Researcher: The target is a DUF465 domain-containing protein from Alphaproteobacteria: MDDSNSNEPLLPSKETLLAELVQLRARHAELEGALLDAQESGRPDLLEIARLKKLKLSVKDRIAWVEDALTPDIIA

The starting nanobody, numbered sequentially along its chain, is: EVQLVESGGGLVQAGGSLRLSCVASGITISGNFMAWYRQPPGNERDWVATISDGGTDYADSVKGRFTVSRDNAKNTLYLQMNSLEPEDTATYYCWDQHNLIWGQGTLVTVSS

The two are predicted to dock like this:
Amino acid sequence: MDDSNSNEPLLPSKETLLAELVQLRARHAELEGALLDAQESGRPDLLEIARLKKLKLSVKDRIAWVEDALTPDIIA
Amino acid sequence: EVQLVESGGGLVQAGGSLRLSCVASGITISGNFMAWYRQPPGNERDWVATISDGGTDYADSVKGRFTVSRDNAKNTLYLQMNSLEPEDTATYYCWDQHNLIWGQGTLVTVSS
Repeated sequence: MDDSNSNEPLLPSKETLLAELVQLRARHAELEGALLDAQESGRPDLLEIARLKKLKLSVKDRIAWVEDALTPDIIA
Repeated sequence: EVQLVESGGGLVQAGGSLRLSCVASGITISGNFMAWYRQPPGNERDWVATISDGGTDYADSVKGRFTVSRDNAKNTLYLQMNSLEPEDTATYYCWDQHNLIWGQGTLVTVSS
């Protein structure tokens, strides 16, 4: 307990986080394209558009988490 | 439609072994960046192991004792846990990065 930071989660290694980030950025770009295609369809599906927006936000949130985990703590 | 289902958890004495399974449905896991995490009672969810096309990686506390692997034909991710210690007691979760989904978890209890 006292020899570690007791409620902090154990994070993946830097190498693993960097690999995750590359794949997440590619996924985000893929979802951007899918969303644009769905919005420009001749018969837009509002449920699918909402689904894609939610998934894109989830990917963006994970990217932010990974970027924060990779950033050394410095004076705020 | 899309889900990950963990199994294989249970009660085991210290020094014992368990193999956890994570069966995916609605998706294909081949090549996906996937991981095992664990949540000890009353704590945050800790990283345990990762598998990707680039190989595997492990938390220091489990290196040499745990092995992550994948059977693409069965669409299943595994975690082999050997030399279990009471500190390994936790709910173990499977995670798939490509789809940003978690399994429901499987409880592992290691008694001394």

Modeller: Every structure and outcome here is a computational prediction, not an assay result.

Researcher: How does p.Phe33Val/p.Thr50Ser fare?

Modeller: It comes out far behind the starting design in the prediction. Originally, Phe33 in the binder's CDR1 lies against the target's helical Thr16, Ala19, Glu20 and Gln23, while Thr50 in CDR2 meets Thr16. The mutant has no reliable placement, perhaps because two smaller side chains cover less of the helix.

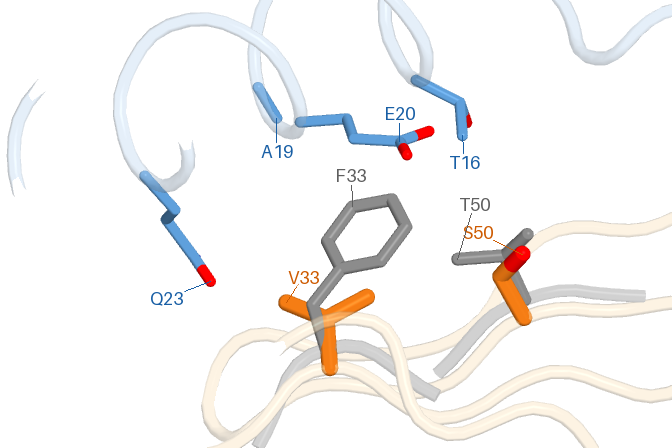
The p.Phe33Val/p.Thr50Ser mutant is overlaid on the earlier pose, with old side chains gray, new ones orange, and target Thr16, Ala19, Glu20 and Gln23 blue. These views use one predicted model apiece and draw its polar contacts as dashes; the text goes by what most predictions agree on, which may be fewer bonds.

Researcher: What about p.Phe33His/p.Trp95Gln?

Modeller: That pair is predicted to be very damaging, leaving the binding mode uncertain. Histidine offers a smaller, more polar ring, and glutamine removes the broad CDR3 tryptophan face resting against target Arg62. Either loss could matter.

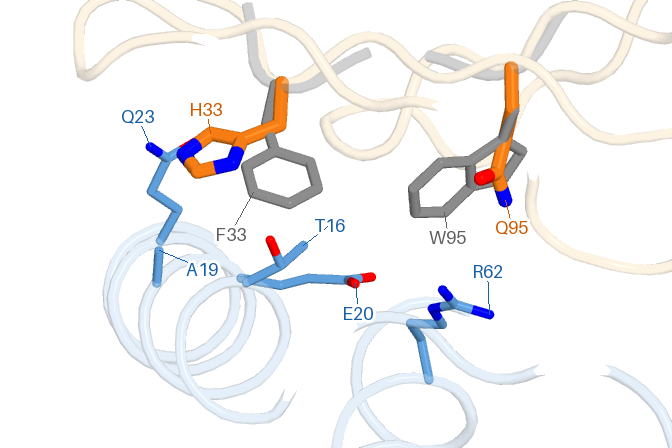
An overlay on the earlier pose shows p.Phe33His/p.Trp95Gln near target Ala19, Glu20 and Arg62.

Researcher: And p.Asp57Glu/p.His98Leu?

Modeller: It is inferior by the score. In the starting binder, CDR2's Asp57 hydrogen-bonds to target Ser13 and Thr16, while CDR3's His98 leans on target Arg27 and hydrogen-bonds to it through the backbone. A longer acid or a lost ring might disturb these contacts, but the mutant's placement is too doubtful to tell.

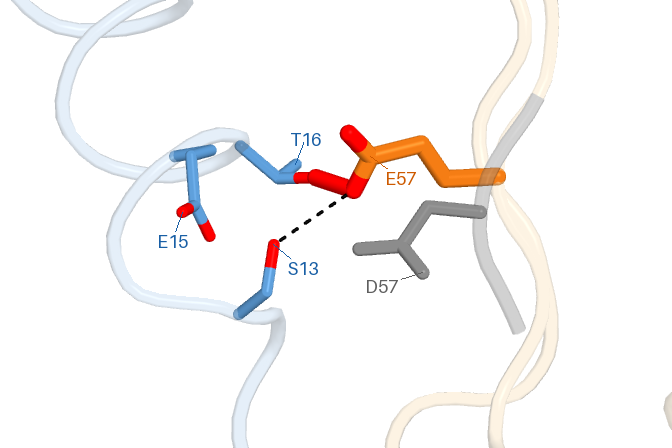
The p.Asp57Glu mutation appears beside target Ser13, Glu15 and Thr16.

Researcher: What does p.Phe33Leu/p.Asn99Asp/p.Leu100Ile do?

Modeller: It is computed to be strongly unfavorable, with no dependable complex. In the binder's CDR3, Asn99 originally grazes target Arg27 and Leu55, and Leu100 sits against target Val59 and Arg62. Positions 33 and 100 stay hydrophobic, so their altered shapes, or the new charge at 99, may be responsible.

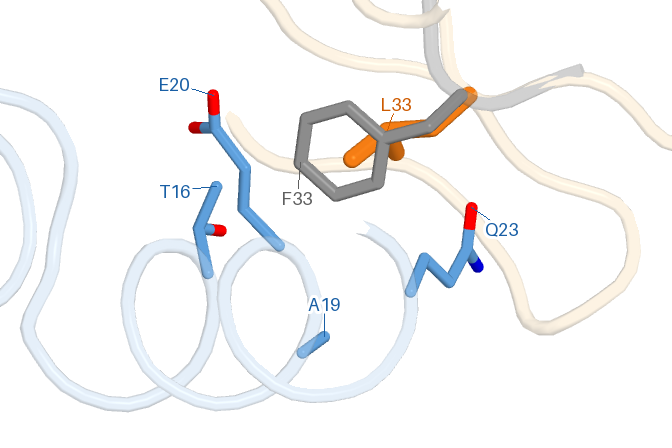
Here p.Phe33Leu is superimposed on the earlier pose beside target Thr16, Ala19, Glu20 and Gln23.

Researcher: How about p.Gln97Tyr/p.Leu100Tyr?

Modeller: The prediction puts it far behind. Gln97, also in CDR3, originally contacts target Glu20 and Leu24. Bulky rings there and at 100 may crowd the target's helices, though no trustworthy arrangement emerges to confirm it.

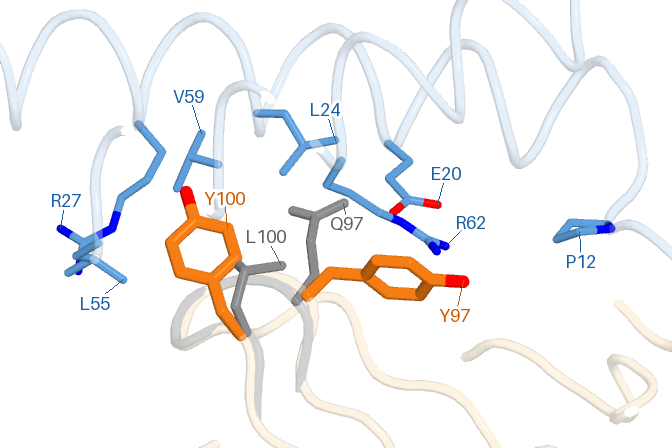
Laid onto the earlier pose, p.Gln97Tyr/p.Leu100Tyr appears with target Glu20, Leu24, Val59 and Arg62.

Researcher: And p.Gln97Leu/p.Leu100Ala?

Modeller: The prediction puts it far ahead, and it becomes the incumbent. Binder Leu97 retains target Glu20 and Leu24 and adds Gln23, while Ala100 meets target Ser58 instead of Val59 and Arg62. Leucine plausibly suits Leu24 and the carbon stems of its polar neighbours, and alanine may let the loop settle closer. Neither mutation can be credited alone.

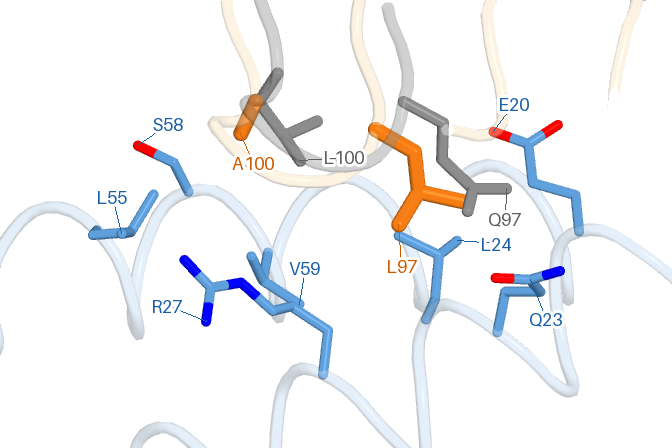
The p.Gln97Leu/p.Leu100Ala pair is drawn with target Glu20, Gln23, Leu24, Ser58 and Val59.

Researcher: What happens with p.Ser52His/p.Asp53Gln/p.Asp57Phe?

Modeller: This CDR2 trio is predicted to be advantageous and joins the incumbent. His52 brushes target Ala19 and Gln23, where serine had no lasting contact, and position 53 stays unengaged. Phe57 trades the hydrogen bonds to target Ser13 and Thr16 for packing against Glu15, and framework Trp47 gains contact with Thr16. Broader coverage of the helix may outweigh the lost bonds.

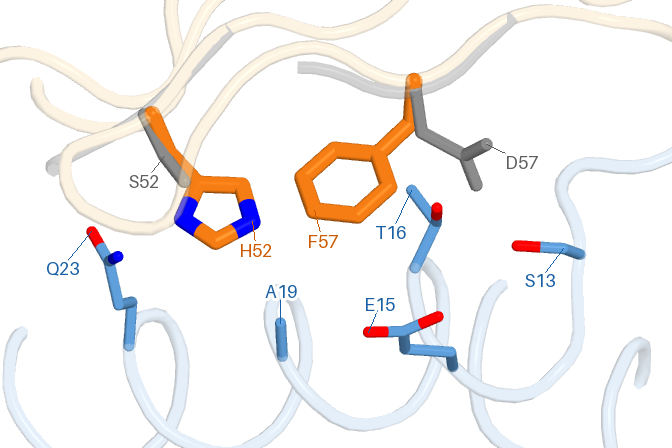
The p.Ser52His/p.Asp57Phe mutations appear with target Ser13, Glu15, Thr16, Ala19 and Gln23.

Researcher: What about p.Ser30Ile/p.Gly54Ala?

Modeller: It is superior by the score, so both mutations carry forward. Neither position, in CDR1 and CDR2 respectively, steadily contacts the target before or after. Elsewhere, binder Ala100 gains target Val59, while binder Phe57 loses its packing against target Glu15. These contacts do not clearly explain the gain.

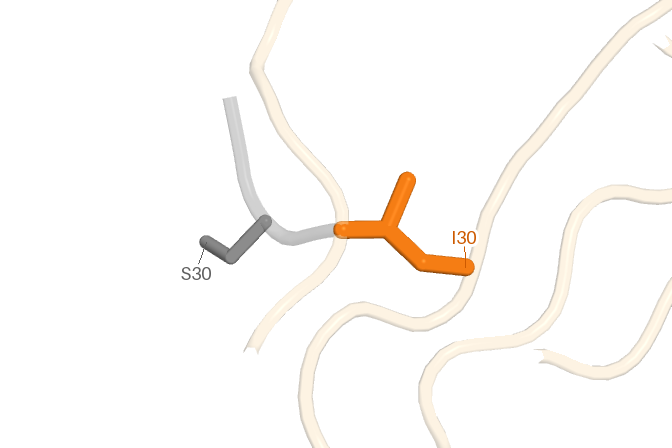
The p.Ser30Ile site is shown with the old binder laid onto the new pose.

Researcher: How does p.Leu97Ile/p.Asn99Asp compare?

Modeller: By the score, it is greatly inferior to the incumbent. Ile97 keeps target Gln23 and Leu24 but loses Glu20. Asp99 skims target Leu55, as asparagine does, and also Arg27, without forming a salt bridge. Branching nearer the backbone may fit poorly at 97, although the added charge could contribute.

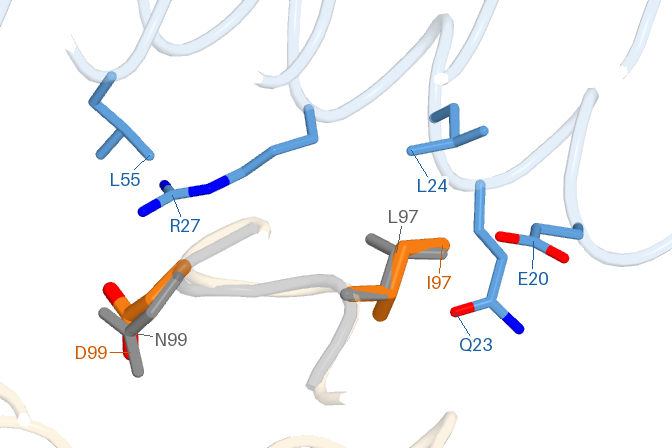
Target Glu20, Gln23, Leu24, Arg27 and Leu55 accompany p.Leu97Ile/p.Asn99Asp.

Researcher: And p.Phe33Asn/p.Trp95Glu?

Modeller: This is computed to be highly unfavorable, with no settled placement. The incumbent's Phe33 covers target Ala19, Glu20 and Gln23, and its Trp95 hydrogen-bonds to Glu20 besides contacting Arg62. Both aromatic surfaces disappear, and the new glutamate might repel Glu20.

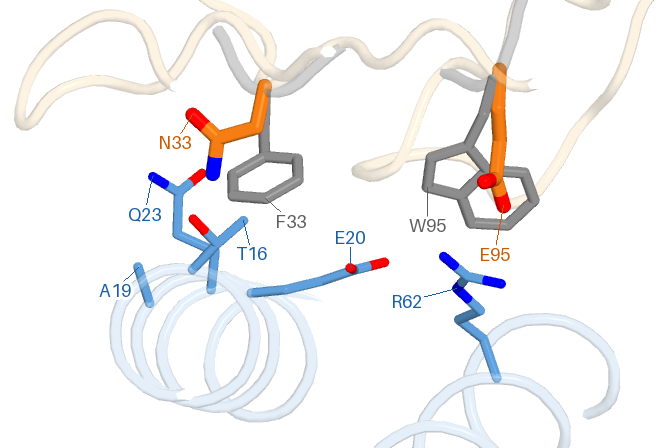
On the earlier pose, p.Phe33Asn/p.Trp95Glu is overlaid beside target Ala19, Glu20, Gln23 and Arg62.

Researcher: What does p.Ala59Trp/p.Trp95Asn/p.Asn99Val give?

Modeller: It comes out behind in the prediction. CDR2's Ala59 only grazes target Leu10, whereas Trp59 lies against target Glu15, Thr16 and Ala19 in a different binding orientation. Binder positions 95 and 99 lose their contacts, and the new patch apparently does not compensate.

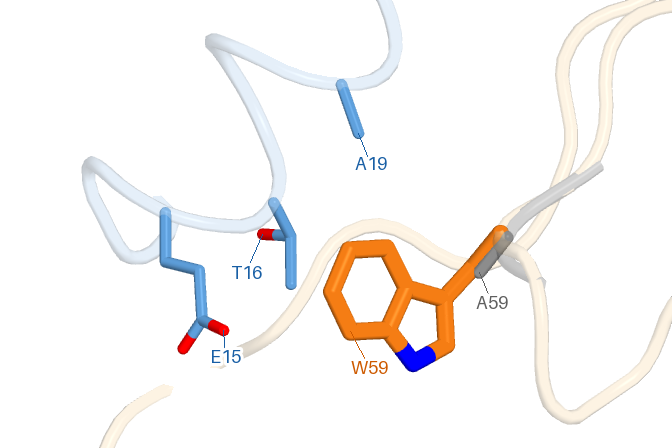
With the old binder laid onto the new pose, p.Ala59Trp appears near target Glu15, Thr16 and Ala19.

Researcher: How about p.Phe57Asp/p.Leu97Gln?

Modeller: Restoring these starting residues is predicted to be severely damaging, and the docking becomes uncertain. Binder Phe57 only skims target Glu15 and Thr16, while Leu97 nestles against target Glu20, Gln23 and Leu24. Losing leucine therefore seems the likelier cause, though the pair cannot establish that.

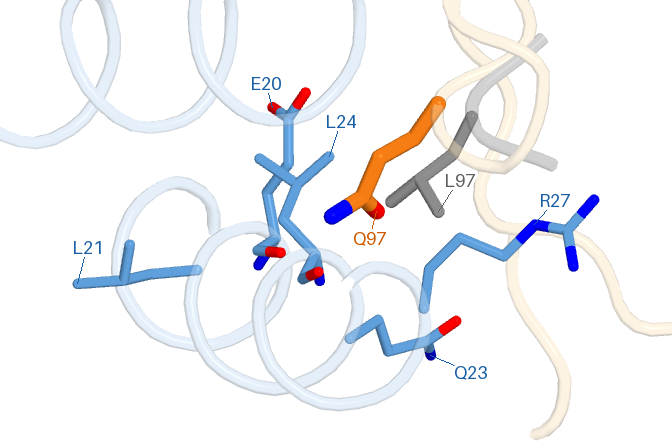
The p.Leu97Gln mutation is overlaid on the earlier pose near target Glu20, Gln23 and Leu24.

Researcher: And p.His98Gln/p.Asn99Val?

Modeller: It falls far behind in the prediction, without a credible complex. The incumbent's His98 rests against target Arg27 and hydrogen-bonds to it through both backbone and side chain. Glutamine may not reproduce that geometry, while valine, replacing a residue that merely brushes target Leu55, could alter the loop's shape.

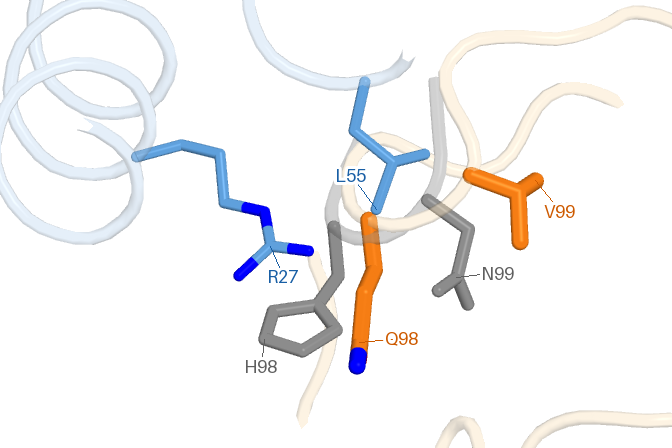
The p.His98Gln/p.Asn99Val pair appears with target Arg27 and Leu55.

Researcher: What happens with p.Phe57Val/p.Leu97Val/p.Ala100Gly?

Modeller: The combination is computed to be very unfavorable and cannot be placed reliably. All three side chains shrink. Val97 may fall short of the helix that leucine reaches, and Gly100 adds flexibility while removing the methyl group beside target Ser58 and Val59.

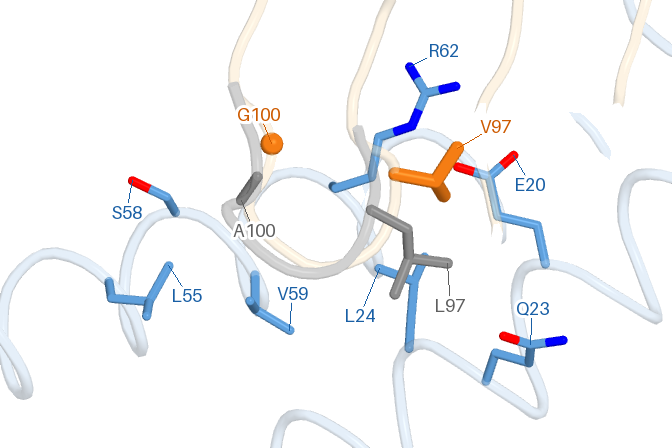
Superimposed on the earlier pose, p.Leu97Val/p.Ala100Gly is drawn with target Glu20, Leu24, Ser58 and Val59.

Researcher: How does p.His52Asp/p.Phe57Arg fare?

Modeller: It is far inferior by the score. Arg57 contacts target Glu15 and Thr16, forming a salt bridge with Glu15, while Asp52 loses histidine's light touch on target Ala19 and Gln23. The binder shifts, losing its Trp95 hydrogen bond to target Glu20 and its Ala100 contact with target Val59. Those losses may outweigh the new charge pair.

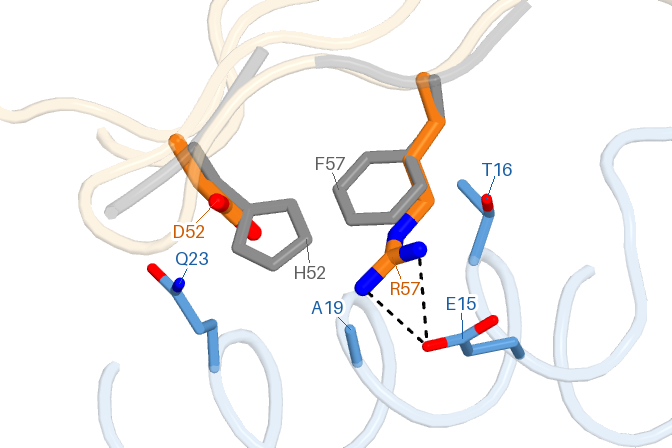
Target Glu15, Thr16, Ala19 and Gln23 are drawn around p.His52Asp/p.Phe57Arg.

Researcher: What about p.Phe33Tyr/p.His52Ser?

Modeller: It is predicted to be highly damaging, with no convincing orientation. Both binder positions adjoin target Ala19 and Gln23 in the incumbent. Tyrosine's hydroxyl may be hard to accommodate there, and serine probably gives up histidine's light contact.

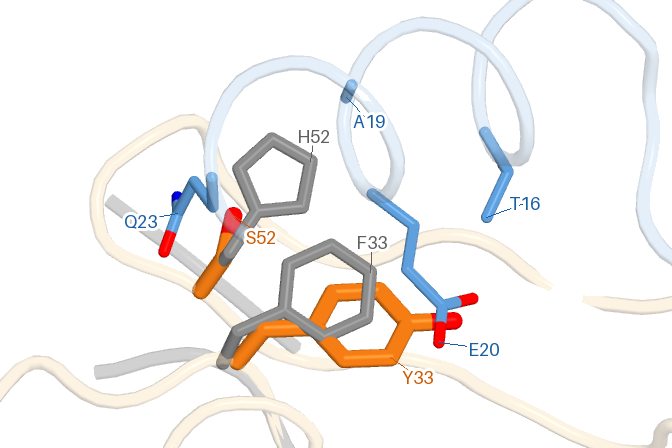
An overlay on the earlier pose shows p.Phe33Tyr/p.His52Ser with target Thr16, Ala19, Glu20 and Gln23.

Researcher: And p.Leu97Ser/p.Ala100Asp?

Modeller: This mutant lands far behind in the prediction, its placement unresolved. Serine removes most of the nonpolar surface facing target Leu24, and aspartate would put a charge beside target Val59. Both plausibly undermine hydrophobic packing.

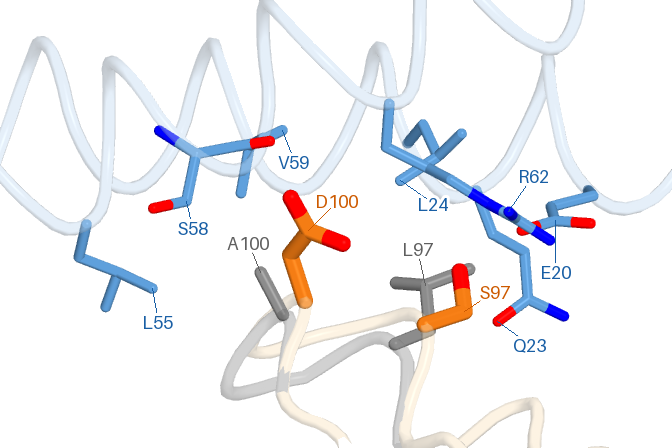
Laid onto the earlier pose, p.Leu97Ser/p.Ala100Asp appears beside target Glu20, Leu24, Ser58 and Val59.

Researcher: What does p.Leu97Tyr/p.Asn99Pro/p.Ala100Ile do?

Modeller: It is computed to be strongly unfavorable and yields no dependable arrangement. Larger side chains may overfill the spaces beside target Leu24 and Val59, while proline could bend CDR3 out of shape.

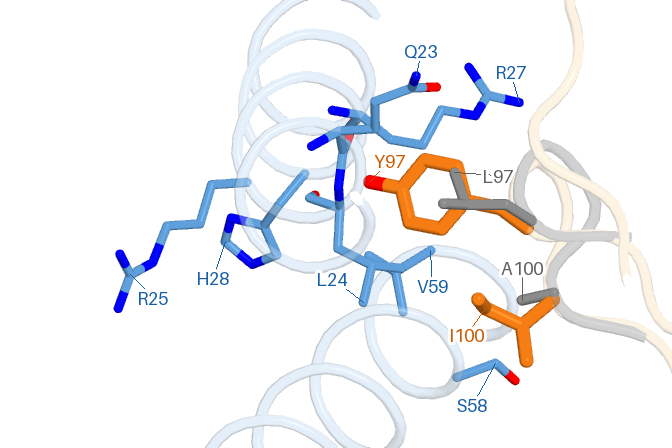
The p.Leu97Tyr/p.Ala100Ile mutations are overlaid on the earlier pose near target Leu24, Arg27, Ser58 and Val59.

Researcher: Which design is best overall?

Modeller: The incumbent carrying p.Ser30Ile/p.Ser52His/p.Asp53Gln/p.Gly54Ala/p.Asp57Phe/p.Gln97Leu/p.Leu100Ala comes out far ahead of the start in the prediction, with a confidently modelled interface.

Its sequence is: EVQLVESGGGLVQAGGSLRLSCVASGITIIGNFMAWYRQPPGNERDWVATIHQAGTFYADSVKGRFTVSRDNAKNTLYLQMNSLEPEDTATYYCWDLHNAIWGQGTLVTVSS

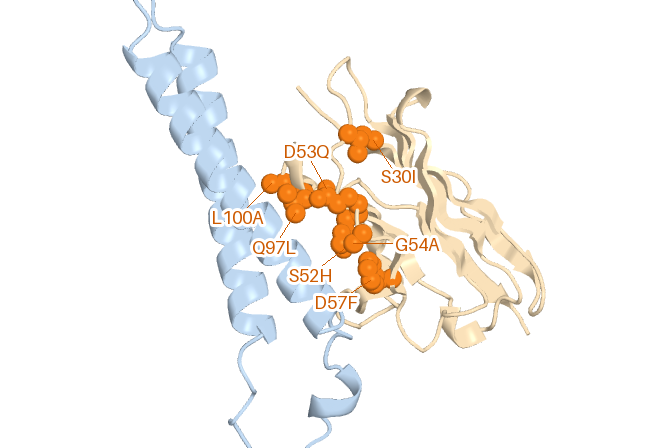
The whole final complex shows the target in pale blue and the binder in pale orange, with side chains that differ from the start as orange spheres.

Researcher: What does this target want from a binder?

Modeller: The predictions favor closely fitted side chains against its helices: phenylalanine at binder position 33 over target Ala19, Glu20 and Gln23, leucine at 97 beside target Leu24, and a small alanine at 100 against target Ser58 and Val59. They also favor rings that both pack and hydrogen-bond, with binder Trp95 engaging target Glu20 and Arg62, and His98 engaging target Arg27.

Binder Thr50 retains its contact with target Thr16. The framework contributes too, though no mutant tests it: Tyr37 hydrogen-bonds to target Arg62, and Glu44, Asp46 and Trp47 hold the target's Pro9 to Pro12 loop.

Because the mutations come in groups, individual preferences remain inferences. With that caution, the predictions favor keeping the rings at 33, 95 and 98, and avoiding polar, aromatic or beta-branched residues at 97, glycine or anything larger than alanine at 100, and peripheral charge pairs that come at the expense of CDR3's contacts.